This site poses a problem of mixed chemistry. Its helices expose small residues beside aromatic and methionine side chains, while the neighbouring loops are rich in arginine and other polar groups. A binder has to cover the greasy patches without stranding polar atoms away from water. The target is an AraC family transcriptional regulator from Vibrio atlanticus, possibly a single domain of it, and the binder is a nanobody. Every structure and binding effect described here is predicted by computation, not measured.

Target sequence: MNINVVDCKSTEILYSRGSGKYNDAAANAWGQLMPFVYSNRLIQPETIMIGISHDDPNITHVDNIRYDACATIVTEMELPEGIDRKTILGGKYAKALHKGTYEKLSEAYSYLLLKWLPDSGFELRDQPCFEVYLNRDPRRTKPENLKTEIYIPIK

Starting nanobody: EVQLQASGGGLVQAGGSLRLSCAASGRTSSIYTMAWFRQAPGKEREFVTAIMGSAGITSYTDSVKGRFTISRDNAKNTVYLEMNSLKPEDTAVYYCATPNYFLGPFFLFDEEYDYWGQGTQVTVSS

Co-folded model of the target and the binder:
């Protein structure tokens, strides 16, 4: 897994929150956000889809797991209930590329937080980790070719 | 390895109702997401609705919210689309589809779906 230290700008996003089992929380959050942003033509070529997993499923009770489905969209449009604005704060991040299915992301997070970070000389900032979904190319449909960038907030 | 059979289309007058079915066979144990897409003459295929995950989370394109309902019968490996208050704009060939894996944000893009039914024609007359 390739790991790079990068400096990110703060990013304004629209988001929707789901809770429950990780896959169900994510399905609920994306199922709420994406039809709204798509039907209102808010998605641009540069728009980035971001997932924020606030809780470790190995520690947090399944009913309390929180997931934010986020898109890098700035709009003055009035938002429906369940969709809000916030800022993902910039700063220093460790960026890692995950190749594989979304179900295996938890293994990648565990490696970064439990193995790489302790040996790196960096410390976590008090901000959530997030993931950027790169698969907008139809020719990348096979599961082993899926690409997701993982961002760990470091100092 | 999954076959999908869509059915239930027909001709109805505006304001009418139809129920579409999508029956899955083959390796159905891996199916967690089923979606309906539609293609009107001269238009691109578009997302209509999906039922996703083990809890059956639903999502709808804005133009059908409140009129269409997706549901799933796991015992029959069948997904249904109840279409009410039909409009001439709903005229299209309706396709059901399922992917090999969880799609995250990309569930509304047809190119991410691996298996497709043959489609069923819905025609709504004014």
């Amino acid at each position: 897994m390739n790991i790079n230290v990068v400096d990110c700008k703060s990013t304004e996003i629209l988001y929707s929150r789901g809770s429950g089992k990780y896959n169900d929380a994510a399905a609920n959050a994306w199922g709420q956000l994406m039809p709204f942003v798509y039907s209102n033509r808010l998605i641009q070529p540069e728009t980035i889809m971001i997932g924020i997993s606030h809780d470790d499923p190995n520690i947090t009770h399944v009913d309390n797991i929180r997931y934010d489905a986020c898109a890098t969209i700035v709009t003055e449009m009035e938002l429906p209930e369940g969709i809000d604005r916030k800022t993902i704060l910039g700063g220093k991040y460790a960026k890692a590329l995950h190749k594989g299915t979304y179900e295996k992301l938890s293994e990648a997070y565990s490696y970064l937080l439990l193995k790489w970070l302790p040996d790196s000389g960096f410390e976590l900032r008090d901000q959530p980790c997030f993931e950027v979904y790169l698969n907008r190319d139809p020719r990348r449909t096979k599961p082993e070719n899926l690409k997701t960038e993982i961002y760990i907030p470091i100092k | 390895e999954v076959q999908l059979q869509a059915s239930g289309g027909g001709l109805v007058q505006a304001g009418g109702s139809l129920r579409l079915s999508c029956a899955a066979s083959g390796r159905t144990s891996s199916i967690y997401t089923m979606a309906w897409f539609r293609q009107a003459p001269g238009k691109e295929r578009e997302f209509v609705t999906a039922i996703m995950g083990s809890a059956g989370i639903t999502s709808y394109t804005d133009s059908v919210k409140g009129r269409f309902t997706i549901s799933r019968d796991n015992a029959k490996n069948t997904v249904y689309l109840e279409m009410n208050s039909l409009k001439p704009e709903d005229t299209a060939v309706y396709y059901c589809a399922t992917p090999n894996y969880f799609l995250g944000p990309f569930f509304l893009f047809d190119e991410e779906y691996d298996y497709w039914g043959q489609g069923t024609q819905v025609t709504v007359s004014s």

Numbering runs sequentially along each chain and follows no antibody scheme. At the start, the binder's CDR2 lies along the target helix bearing D24, A27, N28 and G31. In CDR3, P105 through F109 cover the target's W30, M34, P35, Y38, M49 and Y133. Each mutant is built on the best design so far, called the template, and compared with it.

Evaluated L103S. This mutant is predicted to bind more weakly than the template. The binder's L103, in CDR3, only grazes the target's Y102, and serine does the same, so the contacts do not explain the loss. Leucine may help shape the loop, and it stays.

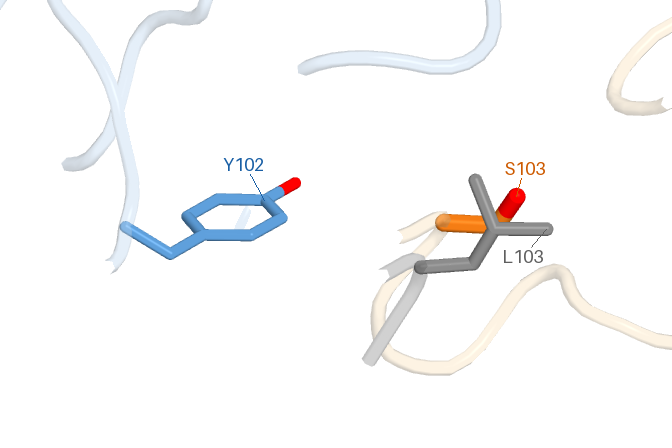
L103S beside the target's Y102, with the old side chain in gray, the new one in orange and target residues in blue. Here and below, any dashes link polar atoms that lie close in one sampled model; the text counts only contacts that most of the models share.

If the binder takes on T33I, M52L and I57S, its engagement with the target will likely be enhanced. Position 33, in CDR1, has no lasting target contact with either side chain. In CDR2, M52 only brushes the target's A27 and G31, whereas L52 settles against A27. S57 gives up isoleucine's contact with A27 but keeps the one with N28. Elsewhere, the binder's A55 gains a backbone hydrogen bond to the target's D24, F102 reaches the target's Y102, and P105 reaches M34. Leucine may suit the small nonpolar A27, and serine the polar N28, but no change can be credited alone. All three enter the template.

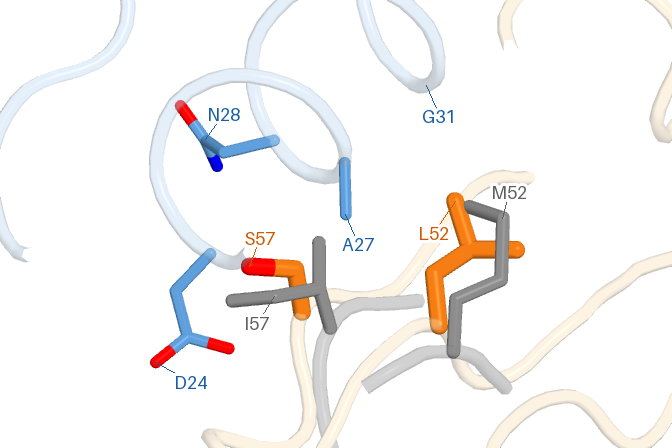
I57S and M52L with the target's D24, A27, N28 and G31.

The D110E mutant's affinity for the target is estimated to be close to that of the template. Neither acid holds a steady target contact from this CDR3 position. The binder's E111 gains a backbone hydrogen bond to the target's R140, while S54 and A55 lose theirs to D24. These shifts bring no net benefit, and the template keeps D110.

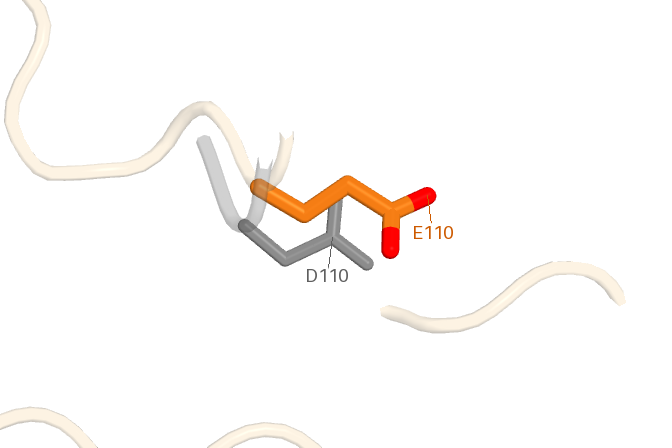
D110E, with no target residue near enough to be drawn.

Against the template, the P99S mutant wins on predicted affinity. Position 99, at the base of CDR3, has no persistent target contact before or after, so the effect is presumably indirect. Removing proline's ring frees the backbone and may let the loop seat better. The binder's F106 now meets the target's R136, although S54 and A55 lose their hydrogen bonds to D24, which suggests those bonds are dispensable. S99 is carried forward.

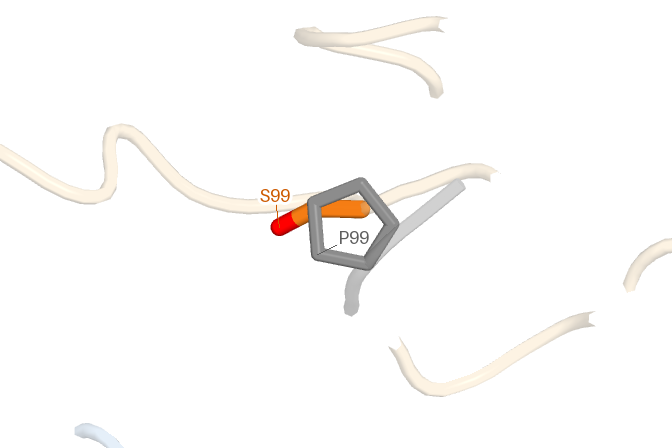
P99S, with no target residue within drawing range.

Evaluated G104H. This mutant is expected to bind much more weakly than the template. The binder's G104, in CDR3, lightly touches the target's W30 and Y102. Histidine presses against both and also against A26 and Y133, and the binder's A55 regains its bond to D24. However, the binder's F102 loses its contact with the target's Y102 and its backbone hydrogen bond to E103, and F106 leaves Y133. The added ring seems to win its contacts by displacing its neighbours. The change is dropped.

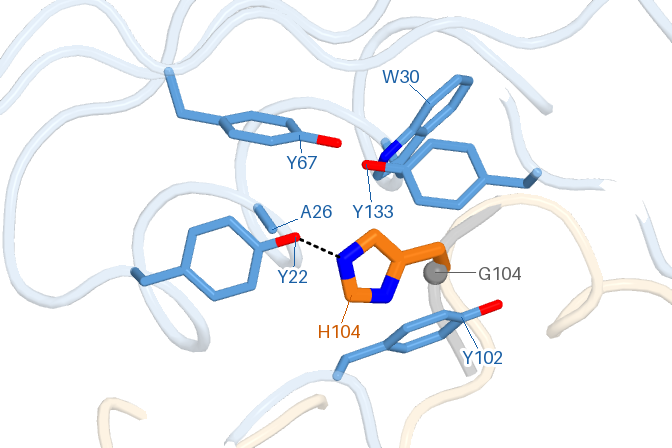
G104H among the target's Y22, A26, W30, Y67, Y102 and Y133.

With G104R, the binder's engagement with the target will likely be impaired. Arginine goes well beyond glycine's light touch, lying against the target's Y102 and Y133, hydrogen bonding to Y133 and forming a salt bridge with E131. Yet the binder's F102 again loses its hold on the target's Y102 and E103. Arginine's flexibility and polar partners may explain why it costs less than histidine, but the template keeps glycine.

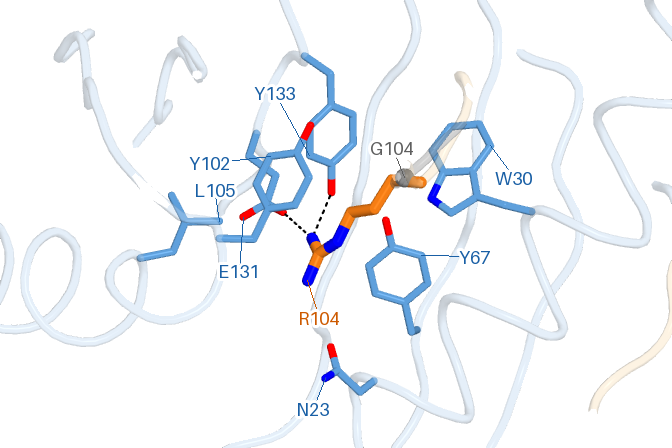
G104R with nearby target residues, including W30, Y102, E131 and Y133.

The affinity of the S54D, F102Y and F107Y mutant is estimated to be far lower than the template's. In CDR2, D54 skims the target's D24 as serine does, now placing acid near acid. In CDR3, tyrosine at 102 keeps contact with the target's Y102 but loses A26, A27 and the backbone bond to E103. Y107 still covers the target's W30, G31 and M34 and hydrogen bonds to the W30 backbone, but loses P35. The binder's F106 also leaves R136. Hydroxyls may fit these largely nonpolar spots poorly, though the blame cannot be divided among the changes. None is kept.

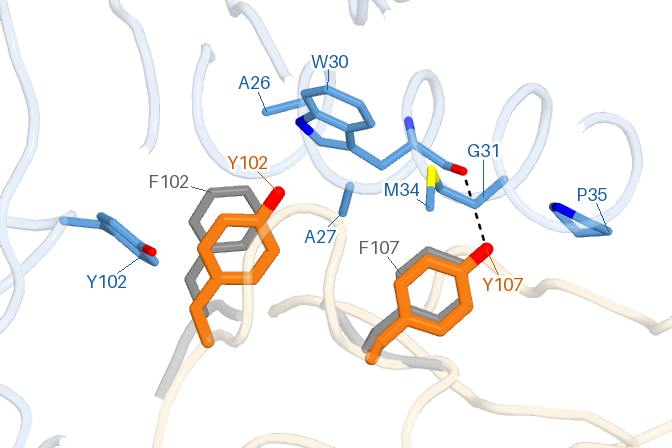
F102Y and F107Y with the target's A26, A27, W30, G31, M34, P35 and Y102.

Against the template, the G104P mutant loses heavily on predicted affinity. Proline rests on the target's W30 and gives up glycine's slight contact with Y102. The binder's S54 gains a hydrogen bond to D24, but F102 once more parts from the target's Y102 and E103. Histidine, arginine and proline differ greatly yet share this loss, suggesting that the loop needs glycine's small size or backbone freedom. G104 remains.

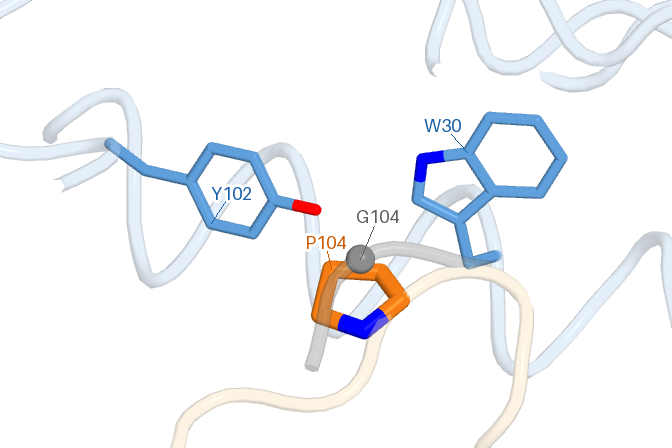
G104P next to the target's W30 and Y102.

Evaluated F109I. This mutant is predicted to bind about as strongly as the template. The binder's F109, in CDR3, lies against the target's Y38, while isoleucine finds no steady partner. Meanwhile, the binder's Y101 picks up the target's T101, and F106 picks up the target's Y102. The aromatic pairing with Y38 is either minor or offset by these gains. The template is unchanged.

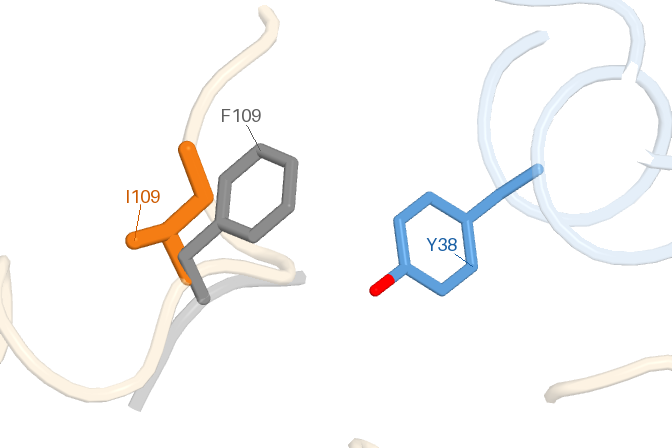
F109I beside the target's Y38.

If the binder takes on L103D, its engagement with the target will likely be weakened. Like leucine, aspartate grazes the target's Y102, and it also brushes R140 and L146, without forming a salt bridge. The binder's F102 gains W30 and E111 gains R139, but F102 loses the target's Y102 and the bond to E103. Since serine also fares worse here, leucine's bulk or hydrophobicity may support the loop. L103 is retained.

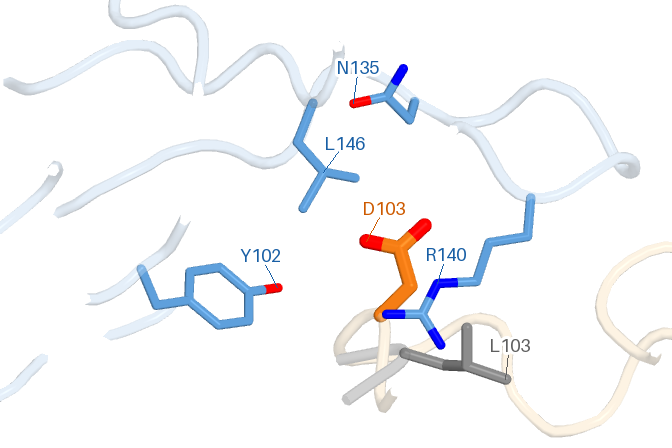
L103D with the target's Y102, N135, R140 and L146.

The S57L, F107I and L108A mutant's affinity is estimated to fall far below that of the template. L57 trades serine's contact with the target's N28 for glancing touches on D24, A27 and N28. I107 only skims W30 and M34, where phenylalanine spans W30, G31, M34 and P35. A108 still reaches M34 and Y38, as leucine does. The binder's L52, A55 and D62 lose A27, D24 and S39 respectively, while F47 finds P35, D62 finds F36 and F109 finds I43. The binder appears to shift along the helix, plausibly for want of the ring at 107, but that change is not isolated. The set is discarded.

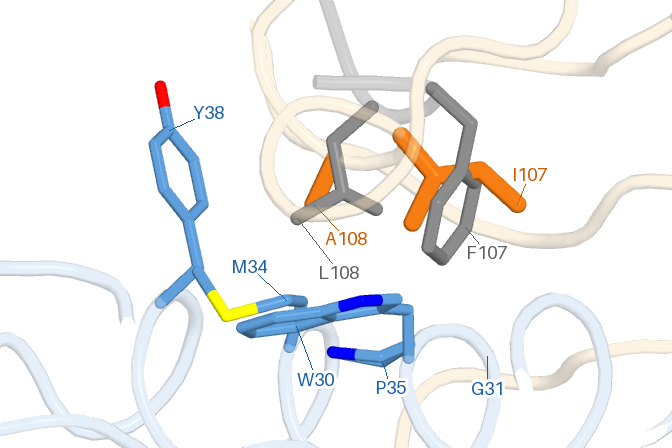
F107I and L108A with the target's W30, G31, M34, P35 and Y38.

Against the template, the S59N mutant loses on computed affinity by a wide margin. The binder's S59, in CDR2, sits on the target's G31 and hydrogen bonds to its backbone. Asparagine keeps the contact but not the bond, and the binder's S57, D62 and F107 lose N28, S39 and P35 respectively. Glycine leaves the helix backbone exposed, and serine's short hydroxyl arm seems sized to reach it, whereas a longer amide may push the surfaces apart. S59 stays.

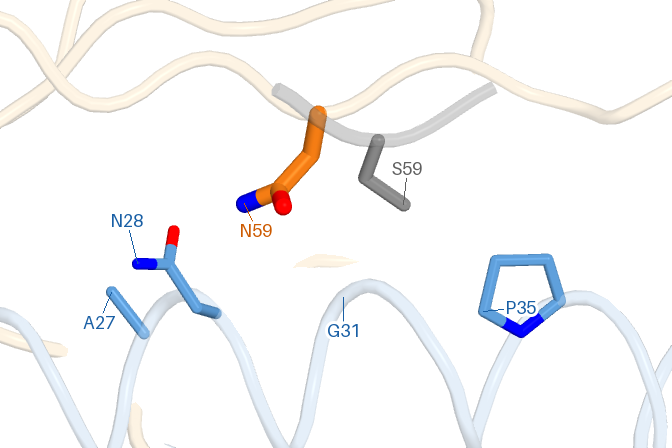
S59N near the target's A27, N28, G31 and P35.

Evaluated S59T, F102Y and F107E together. This mutant is predicted to bind far more weakly than the template. T59 touches the target's G31 and P35 but lacks serine's hydrogen bond, despite having a hydroxyl. Tyrosine at 102 again holds only the target's Y102, losing A26, A27 and E103. E107 keeps none of phenylalanine's contacts steady, as might be expected of a charge facing a nonpolar patch. The binder's F47 gains Y38 and F106 gains M49, but L52, A55 and S57 all let go of the helix. Any of the changes could contribute, and none is adopted.

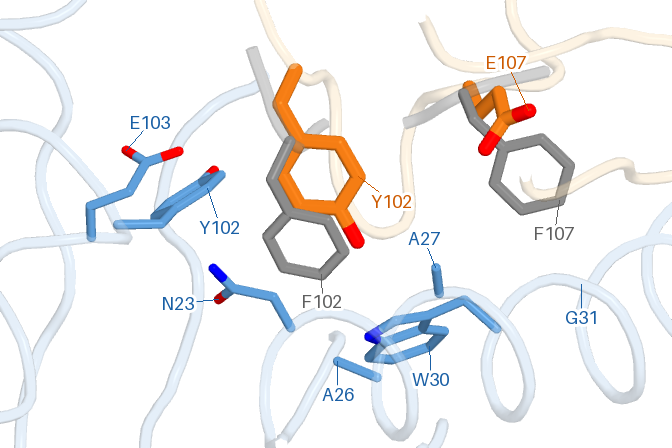
F102Y and F107E with target residues including A26, A27, W30, G31, Y102 and E103.

With F106N, engagement with the target will likely be impaired. The binder's F106, in CDR3, lies against the target's Y133 and R136, partners well suited to an aromatic face. Asparagine merely brushes N135. The binder's P105 also loses Y133, and F102 loses its bond to E103, so the ring probably braces the loop as well as covering target surface. The template keeps F106.

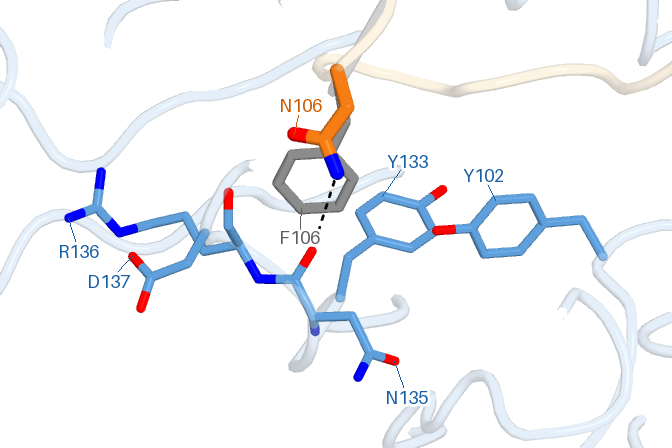
F106N with the target's Y102, Y133, N135, R136 and D137.

The L52Q, S57G and F107R mutant's affinity is estimated to be far lower than the template's. In the template, these positions contact the target's A27, N28 and the patch from W30 to P35, respectively. The mutant cannot be placed reliably on the target, so its contacts are unknown. Polar and charged groups facing nonpolar surface are a plausible cause, but the changes cannot be separated. The template stands.

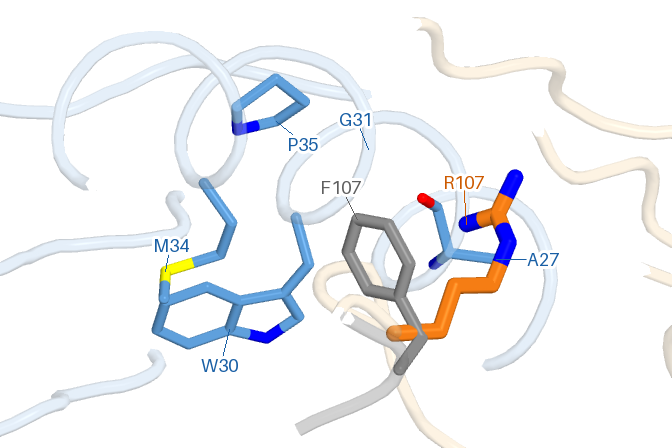
F107R, with the mutant laid onto the template's pose, near the target's A27, W30, G31, M34 and P35.

Against the template, the Y113E mutant loses badly on predicted affinity. The binder's Y113, late in CDR3, has only a marginal contact with the target's R140. Glutamate could in principle pair with that arginine, but no trustworthy bound arrangement emerges. So slight a contact does not explain the loss, and the tyrosine may instead support the fold of CDR3. The change is not kept.

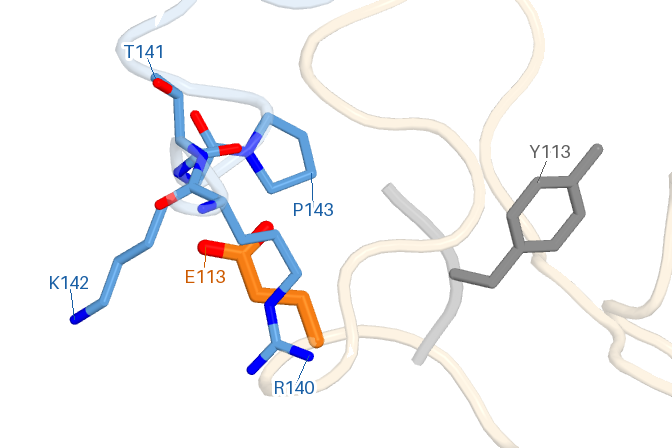
Y113E, with the mutant laid onto the template's pose, near the target's R140, T141, K142 and P143.

The best design overall carries T33I, M52L, I57S and P99S. It is predicted to bind far better than the starting nanobody, with a confidently modelled interface.

Final nanobody: EVQLQASGGGLVQAGGSLRLSCAASGRTSSIYIMAWFRQAPGKEREFVTAILGSAGSTSYTDSVKGRFTISRDNAKNTVYLEMNSLKPEDTAVYYCATSNYFLGPFFLFDEEYDYWGQGTQVTVSS

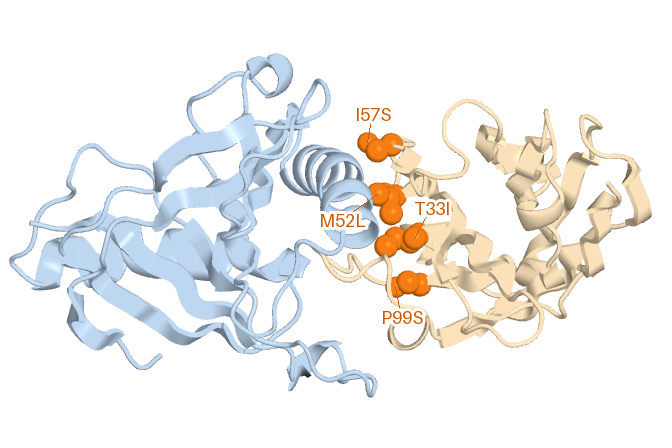
The whole final complex, with the target in pale blue, the binder in pale orange and side chains that differ from the start as orange spheres.

The predictions favor a binder that covers the target's helical face and adjoining strands with a largely nonpolar CDR3. The binder's F102 lies on the target's A26, A27 and Y102, with a backbone bond to E103. P105 covers W30, M34, M49 and Y133, F106 meets Y133 and R136, F107 spans W30, G31, M34 and P35, and L108 reaches M34 and Y38. Phenylalanine is favored at 106, and apparently at 102 and 107, although those two change only alongside other positions. In CDR2, the predictions favor serine at 59 to bond with the target's G31 backbone, and L52 and S57 as part of a set with I33. At the rim, the binder's D114 forms a salt bridge with the target's R140, though its worth is untested.

Positions with little direct contact matter too: the predictions favor serine over proline at 99, leucine at 103, glycine at 104 and tyrosine at 113, while tolerating I109 and E110. They argue against small polar residues at 103 and 106, bulk or proline at 104, asparagine at 59 and glutamate at 113, and against new contacts that come at the cost of the binder's F102 losing its seat on the target.